# Fitting a minibinder to a Streptomyces helicase-associated domain

How do two helices cover an oily patch while accommodating the polar groups around it? That is the problem posed by our target, a helicase-associated domain-containing protein from Streptomyces. Its site mixes aromatic rings and aliphatic side chains with glutamines, whose amides are costly to bury without a partner.

Here is the target: MPFPDLSLEQADNPYSEWLADQIAALPRLTTIQHELLGQIPLRHPLACLLRRPRGYSAWAFHKGLREAYLFWRTHQHLAVPSTYRGDDGDDPLLLRRWLSERRRSVTRLTTQQINALQALDMRWR

And here is our starting minibinder: MSRDRDRVRDEPRRELEYYEDLIRRIARIAAENSDDPDNNGWLDDLVGIIAYQLWVARRAIKRRR

A model of the two together, with the target as the first chain:
């Protein structure tokens, strides 16, 4: 799935792989790099991955969404095995458990959060 | 008093001004960090994305007449 362009629908964004690489590299980006990345004006529901979250709960959601995106980009689904561990050096996220918790609490998610997960083909059952 | 006229004409113009300001900000940051080779390559890629998106936006404005 190509990353969306700024103001036009384009199936073949030539920078989509670069953007995906930046999402994977987010924990290693400098604050300046992350701030600049977040200023790219994208209209896709996943553009929130490029923006710095504000506050602890937004950071927690952002971390889980990033791991879901990386899994989805490789596997093209979110049927995560129970043994899967995310790529996090200090505190690996248990992605399957995180996804289950989002399903159980879907009424507490914002519309933007729901749209981002649906862009990854999230199943709410 | 011209706010309504400015709103109708200004949205694509504001978008172009935003991209141009972003490129200037990136150029300033690149000049301030010219000693860090990891940043220079990364900043070149970012400039490429914004320039591409600016070109797309300019094209869309021309199509609207």
């Amino acid at each position: 799935m190509p990353f969306p362009d700024l103001s036009l629908e384009q199936a073949d964004n030539p920078y989509s792989e670069w953007l995906a690489d930046q999402i994977a590299a987010l924990p290693r980006l400098t604050t300046i790099q992350h701030e600049l990345l977040g200023q790219i004006p994208l209209r896709h529901p996943l553009a929130c991955l490029l923006r710095r979250p504000r506050g602890y709960s937004a950071w927690a959601f952002h971390k889980g969404l990033r791991e879901a995106y990386l899994f989805w980009r490789t596997h093209q689904h979110l049927a995560v095995p129970s043994t899967y561990r995310g790529d996090d050096g200090d505190d690996p996220l248990l992605l399957r458990r995180w996804l289950s918790e989002r399903r159980r609490s879907v009424t507490r998610l914002t519309t933007q959060q729901i749209n981002a997960l649906q862009a990854l083909d999230m199943r709410w059952r | 008093m011209s706010r309504d006229r400015d709103r109708v004409r200004d949205e694509p113009r504001r978008e172009l001004e935003y991209y141009e300001d972003l490129i200037r900000r990136i150029a300033r940051i690149a000049a301030e960090n010219s000693d860090d080779p990891d940043n220079n390559g990364w900043l070149d890629d970012l400039v490429g994305i914004i320039a591409y998106q600016l070109w797309v936006a300019r094209r869309a404005i021309k199509r609207r007449r």

However plausible they look, the structures and binding effects that follow are all computed, not measured.

At the start, the binder's second helix lays W42, L46 and I49 across target W18, L36 and I40, while its first helix reaches target L36, Q39 and P41. Each design makes one or two swaps in the best binder so far, which we call the template.

## Y18→I/G48→A

With Y18→I/G48→A, predicted affinity holds about steady. Binder position 18 gives up a faint touch on target Q39 and P41. The new alanine keeps the backbone hydrogen bond to target Y15 and adds packing there, but the pair is not kept.

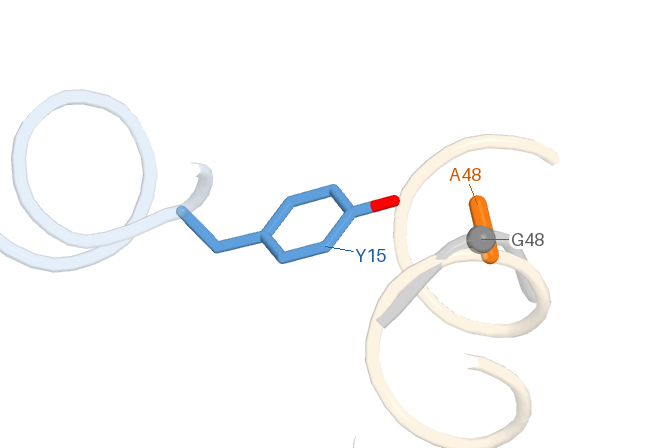
G48→A beside target Y15, with the old side chain gray, the new one orange and target residues blue. Here and below, any dashes link polar atoms that lie close in one sampled model; the description keeps to bonds found in a majority of the models.

## W42→T

W42→T is predicted to impair binding. The tryptophan lies against target W18, Q33, L36 and L37 and hydrogen-bonds to Q22. The variant cannot be placed reliably, but threonine is probably too small to span that surface.

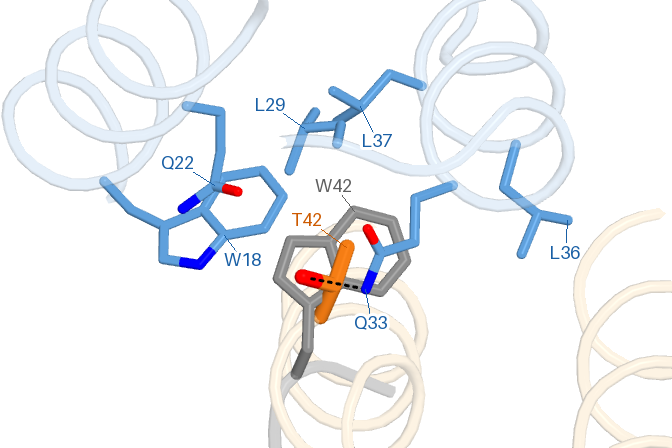
W42→T among target W18, Q22, Q33, L36 and L37.

## Y19→I/L46→M

Y19→I/L46→M is about level by the score, so the template stays. Binder Y19 rests on target P41, and binder L46 on target W18, L36 and I40. The new contacts are uncertain, though flexible, nonpolar methionine is a plausible substitute for leucine.

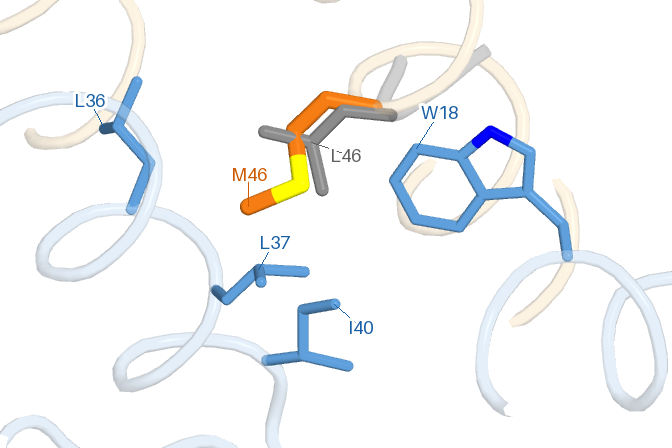
L46→M with target W18, L36, L37 and I40.

## L46→R/Y52→Q

Predicted affinity falls with L46→R/Y52→Q. One swap brings charge to the leucine's oily surroundings, and the other removes a ring from target P14 and Y15. Either could hurt, and we have no dependable pose to consult.

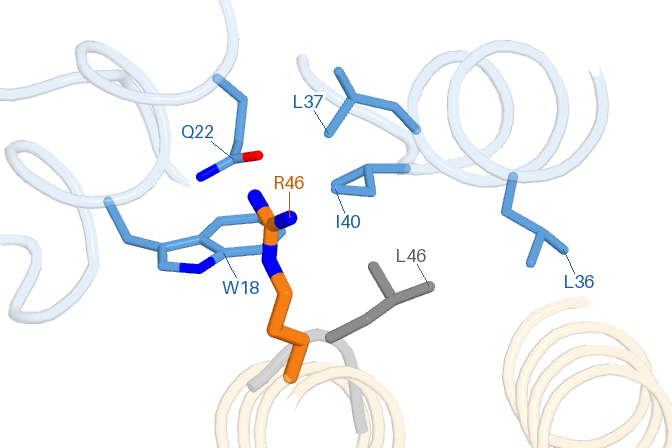
L46→R laid onto the template's pose, near target W18, L36 and I40.

## W42→Y/L46→T

W42→Y/L46→T gives a poorer predicted binder. Both original residues touch target W18 and L36, and both replacements are smaller. Their placement is unresolved, so thinner hydrophobic coverage is only an inference.

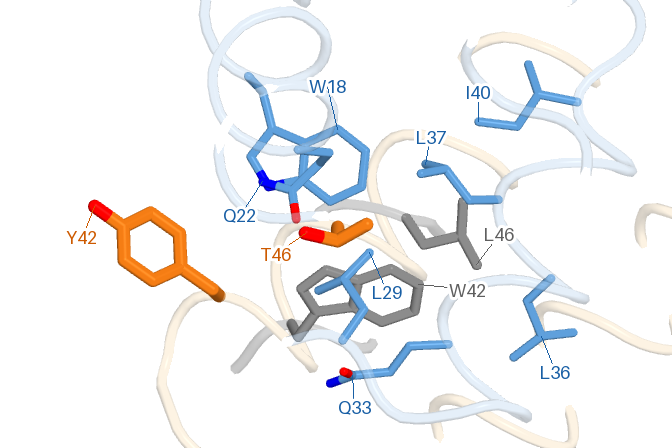
W42→Y/L46→T laid onto the template's pose, near target W18, Q22, L36 and I40.

## Y19→L/W42→E

Next, Y19→L/W42→E is inferior by the score. The binder loses its ring against target P41 and trades the broad tryptophan for a carboxylate. No clear pose emerges, but charge would likely sit badly beside target L36 and L37.

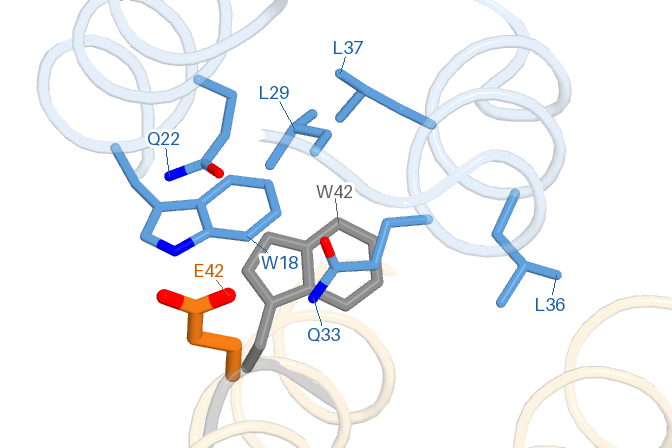
W42→E laid onto the template's pose, near target W18, Q33, L36 and L37.

## L46→R

On its own, L46→R is predicted to impair binding, so it needs no second swap to do harm. Although the geometry is uncertain, target W18, L36 and I40 presumably offer arginine little compensation for shedding water.

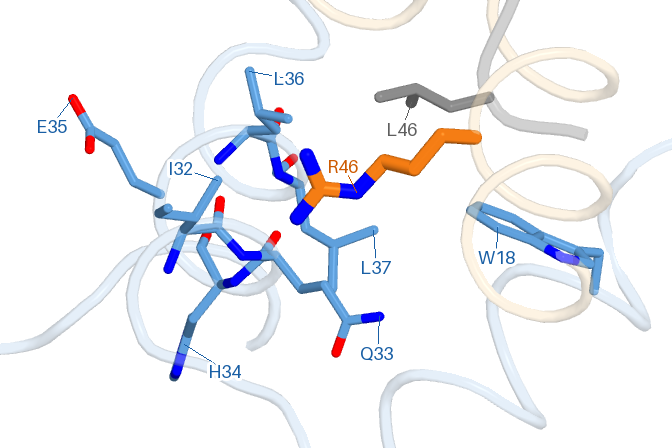
L46→R laid onto the template's pose, near target W18, Q33, L36 and L37.

## Y18→F/I26→W

With Y18→F/I26→W, predicted affinity falls. These first-helix residues only graze the target, Y18 at Q39 and P41, and I26 at L36. Such light contacts do not explain the loss, and the new ones are undetermined.

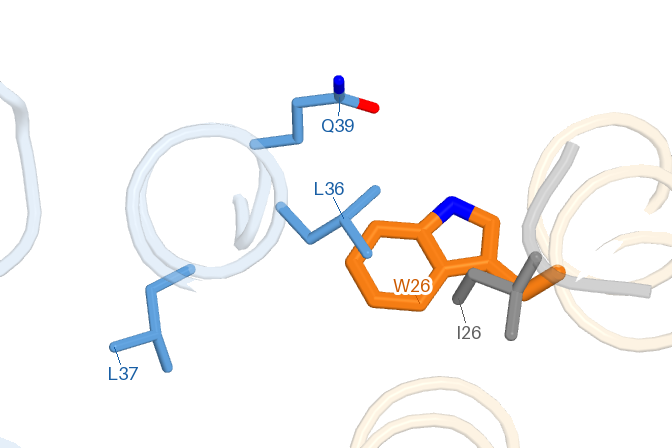
I26→W beside target L36, L37 and Q39.

## E15→K/Y52→M

E15→K/Y52→M makes a poorer predicted binder. Binder E15 brushes target R43, which might repel a lysine, while methionine lacks the flat face that binder Y52 offers target P14 and Y15. The pose is unreliable, and we cannot separate the two effects.

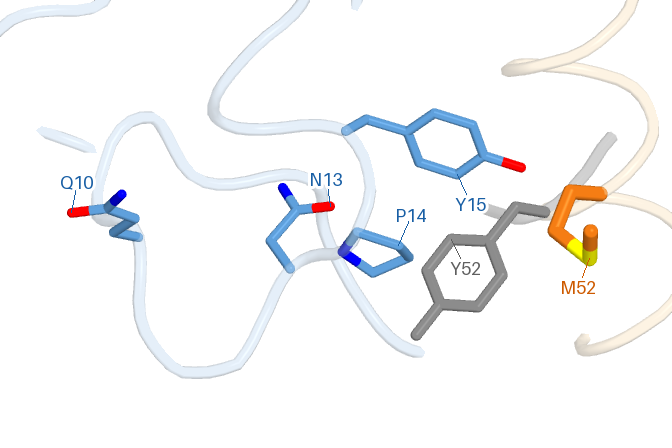
Y52→M with target Q10, N13, P14 and Y15.

## R25→L/I49→L

R25→L/I49→L leaves predicted affinity essentially unchanged. Binder position 25 loses a marginal contact with target Q39, and L49 meets the same target residues as its isomer did: Y15, W18, L19 and I40. Our template is still the starting design.

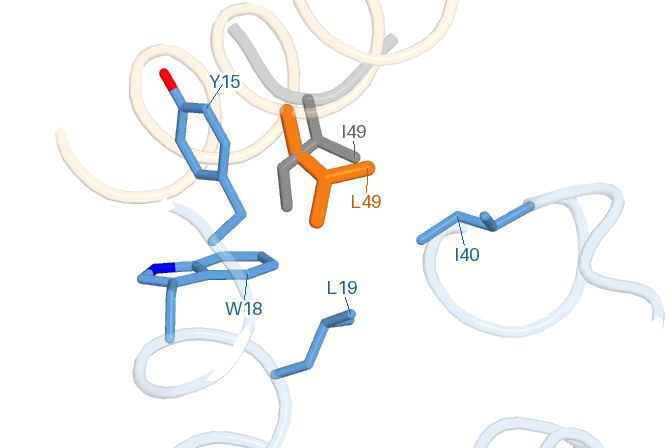
I49→L among target Y15, W18, L19 and I40.

## I26→Y/I49→F

Predicted affinity rises with I26→Y/I49→F, and this becomes the template. Where isoleucine grazed target L36, Y26 packs against it and hydrogen-bonds to its backbone and to target Q39. F49 retains its predecessor's contacts and extends to target L42.

Elsewhere, binder Y19 gains a hydrogen bond to the backbone of target P41. Binder I29 leaves target L36, and target W18 loses its packing with W42 and its hydrogen bond with D45. The rings' reach and the tyrosine's hydroxyl plausibly outweigh those losses, but neither swap can claim sole credit.

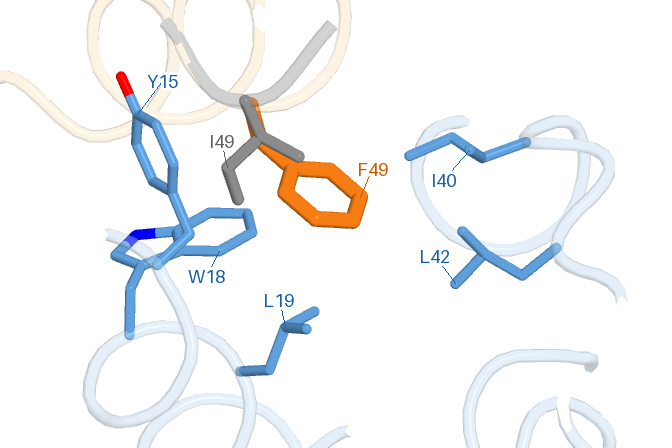
I49→F among target Y15, W18, L19, I40 and L42.

## Y19→W/D45→Q

Y19→W/D45→Q is predicted to improve binding, and we carry both forward. Binder position 19 trades its hydrogen bond at target P41 for wider packing across F3, I40, P41 and L42, a nonpolar surface that seems suited to an indole. Q45 lies against target W18 as aspartate did, without the charge.

Meanwhile, binder W42 gains packing on target W18 and Q22, and binder Q53 on target L6, while Y26 loses its bond to target Q39. Either swap could be responsible for the gain.

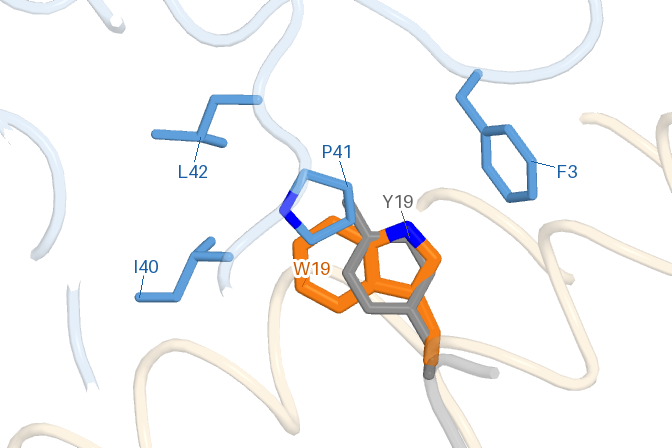
Y19→W against target F3, I40, P41 and L42.

## I50→Y

With I50→Y, predicted affinity falls sharply. Binder I50 touches target I40 in the starting design but has no stable contact in this template, and the variant has no trustworthy pose. The contacts leave this unexplained, though tyrosine might disturb the binder's own packing.

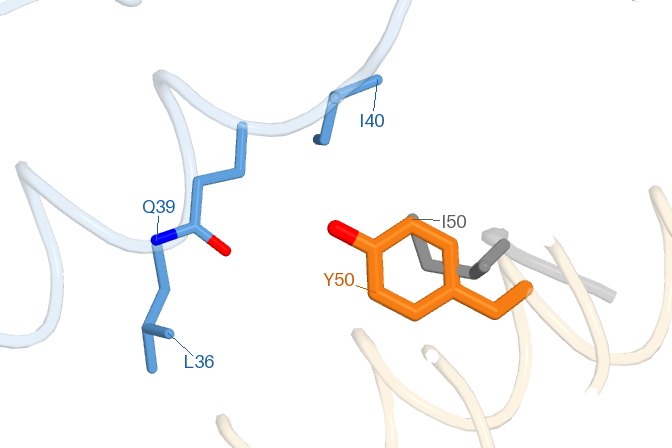
I50→Y near target L36, Q39 and I40.

## N39→M

N39→M is superior by the score and joins the template. On the second helix, a hydrogen bond to target Q33 gives way to packing against that same residue, while binder W42 loses its packing on target Q22. Covering the glutamine may be worth more than a hydrogen bond that water can also supply.

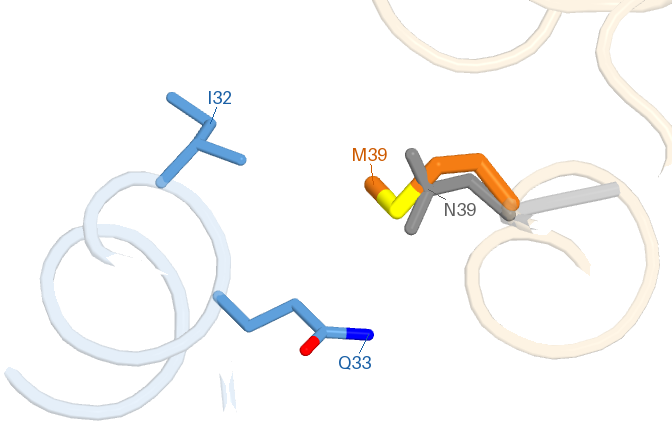
N39→M beside target I32 and Q33.

## Y18→A

Y18→A makes little difference to predicted binding, and the template keeps its tyrosine. By now, binder Y18 hydrogen-bonds to the backbone of target Q39 and leans on P41. Alanine does neither, so those contacts appear dispensable.

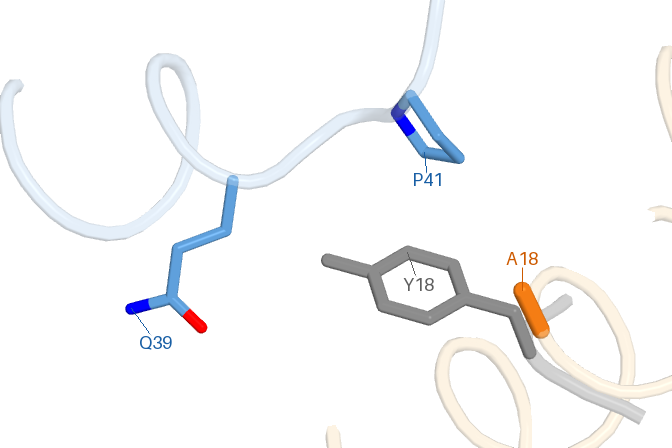
Y18→A near target Q39 and P41.

## L22→D/A60→V

L22→D/A60→V yields a much poorer predicted binder. Position 22 loses its hold on target I40, while position 60 newly reaches target P4. Binder W19 picks up target Q39, and binder L46 target I40. However, the binder loses E15's salt bridge to R43, Y18's packing on P41 and W19's on L42. A charge unsettling the first helix is a reasonable suspect, though it is not tested alone.

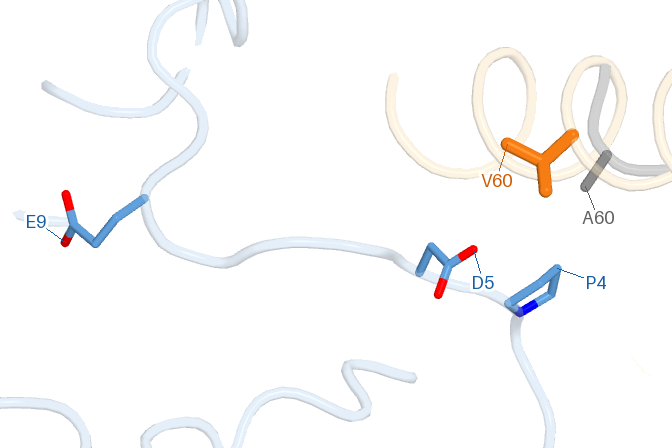
A60→V near target P4, D5 and E9.

## L22→I/L46→F

L22→I/L46→F is far inferior by the score. Binder I22 leaves target I40 and merely skims Q39 and P41. F46 adds target I40 to the leucine's contacts with W18 and L36, and binder Q45 gains a hydrogen bond to target W18. Yet W19 loses target L42, and Y26 its bond to the backbone of target L36. Both swaps are hydrophobic, so shape is the likely problem.

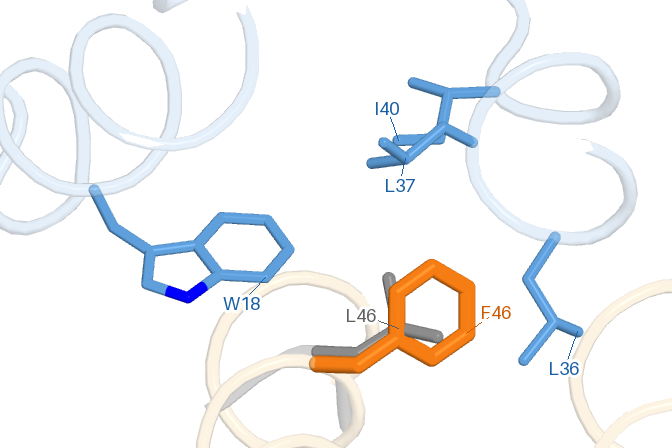
L46→F among target W18, L36, L37 and I40.

## Y19→W/I26→Y/N39→M/D45→Q/I49→F

These five swaps make up the best design, a far better predicted binder than the start, with a confidently modelled interface.

Its sequence is: MSRDRDRVRDEPRRELEYWEDLIRRYARIAAENSDDPDMNGWLDQLVGFIAYQLWVARRAIKRRR

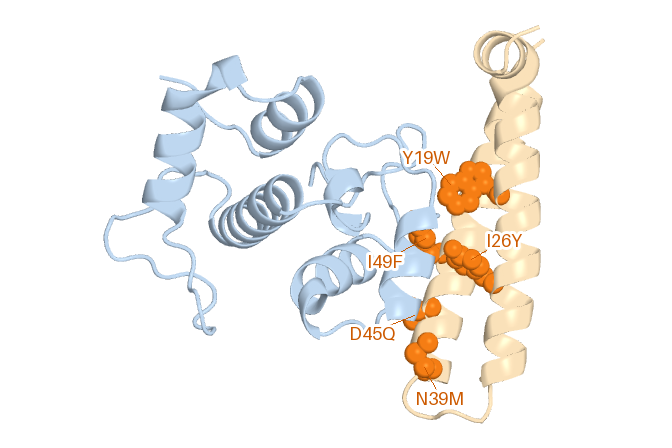
The final complex, with the target pale blue, the binder pale orange and side chains changed from the start as orange spheres.

So what does this target want? On the binder's second helix, the predictions favor tryptophan at 42 against target Q33, L36 and L37, and a leucine-sized nonpolar residue at 46 against W18 and L36. They favor methionine at 39 over asparagine. Phenylalanine at 49 and neutral glutamine at 45 each belong to a favorable pair, and tyrosine stays at 52, over target P14 and Y15.

On the first helix, they favor tryptophan at 19 across target I40, P41 and L42, leucine at 22 against I40, and tyrosine at 26 bonding to the backbone of L36, all on the evidence of paired swaps.

They argue most directly against threonine at 42, arginine at 46 and tyrosine at 50. Paired swaps also caution against charge at 22 or 42, and against reshaping the leucines at 22 and 46 together, even with other hydrophobic residues.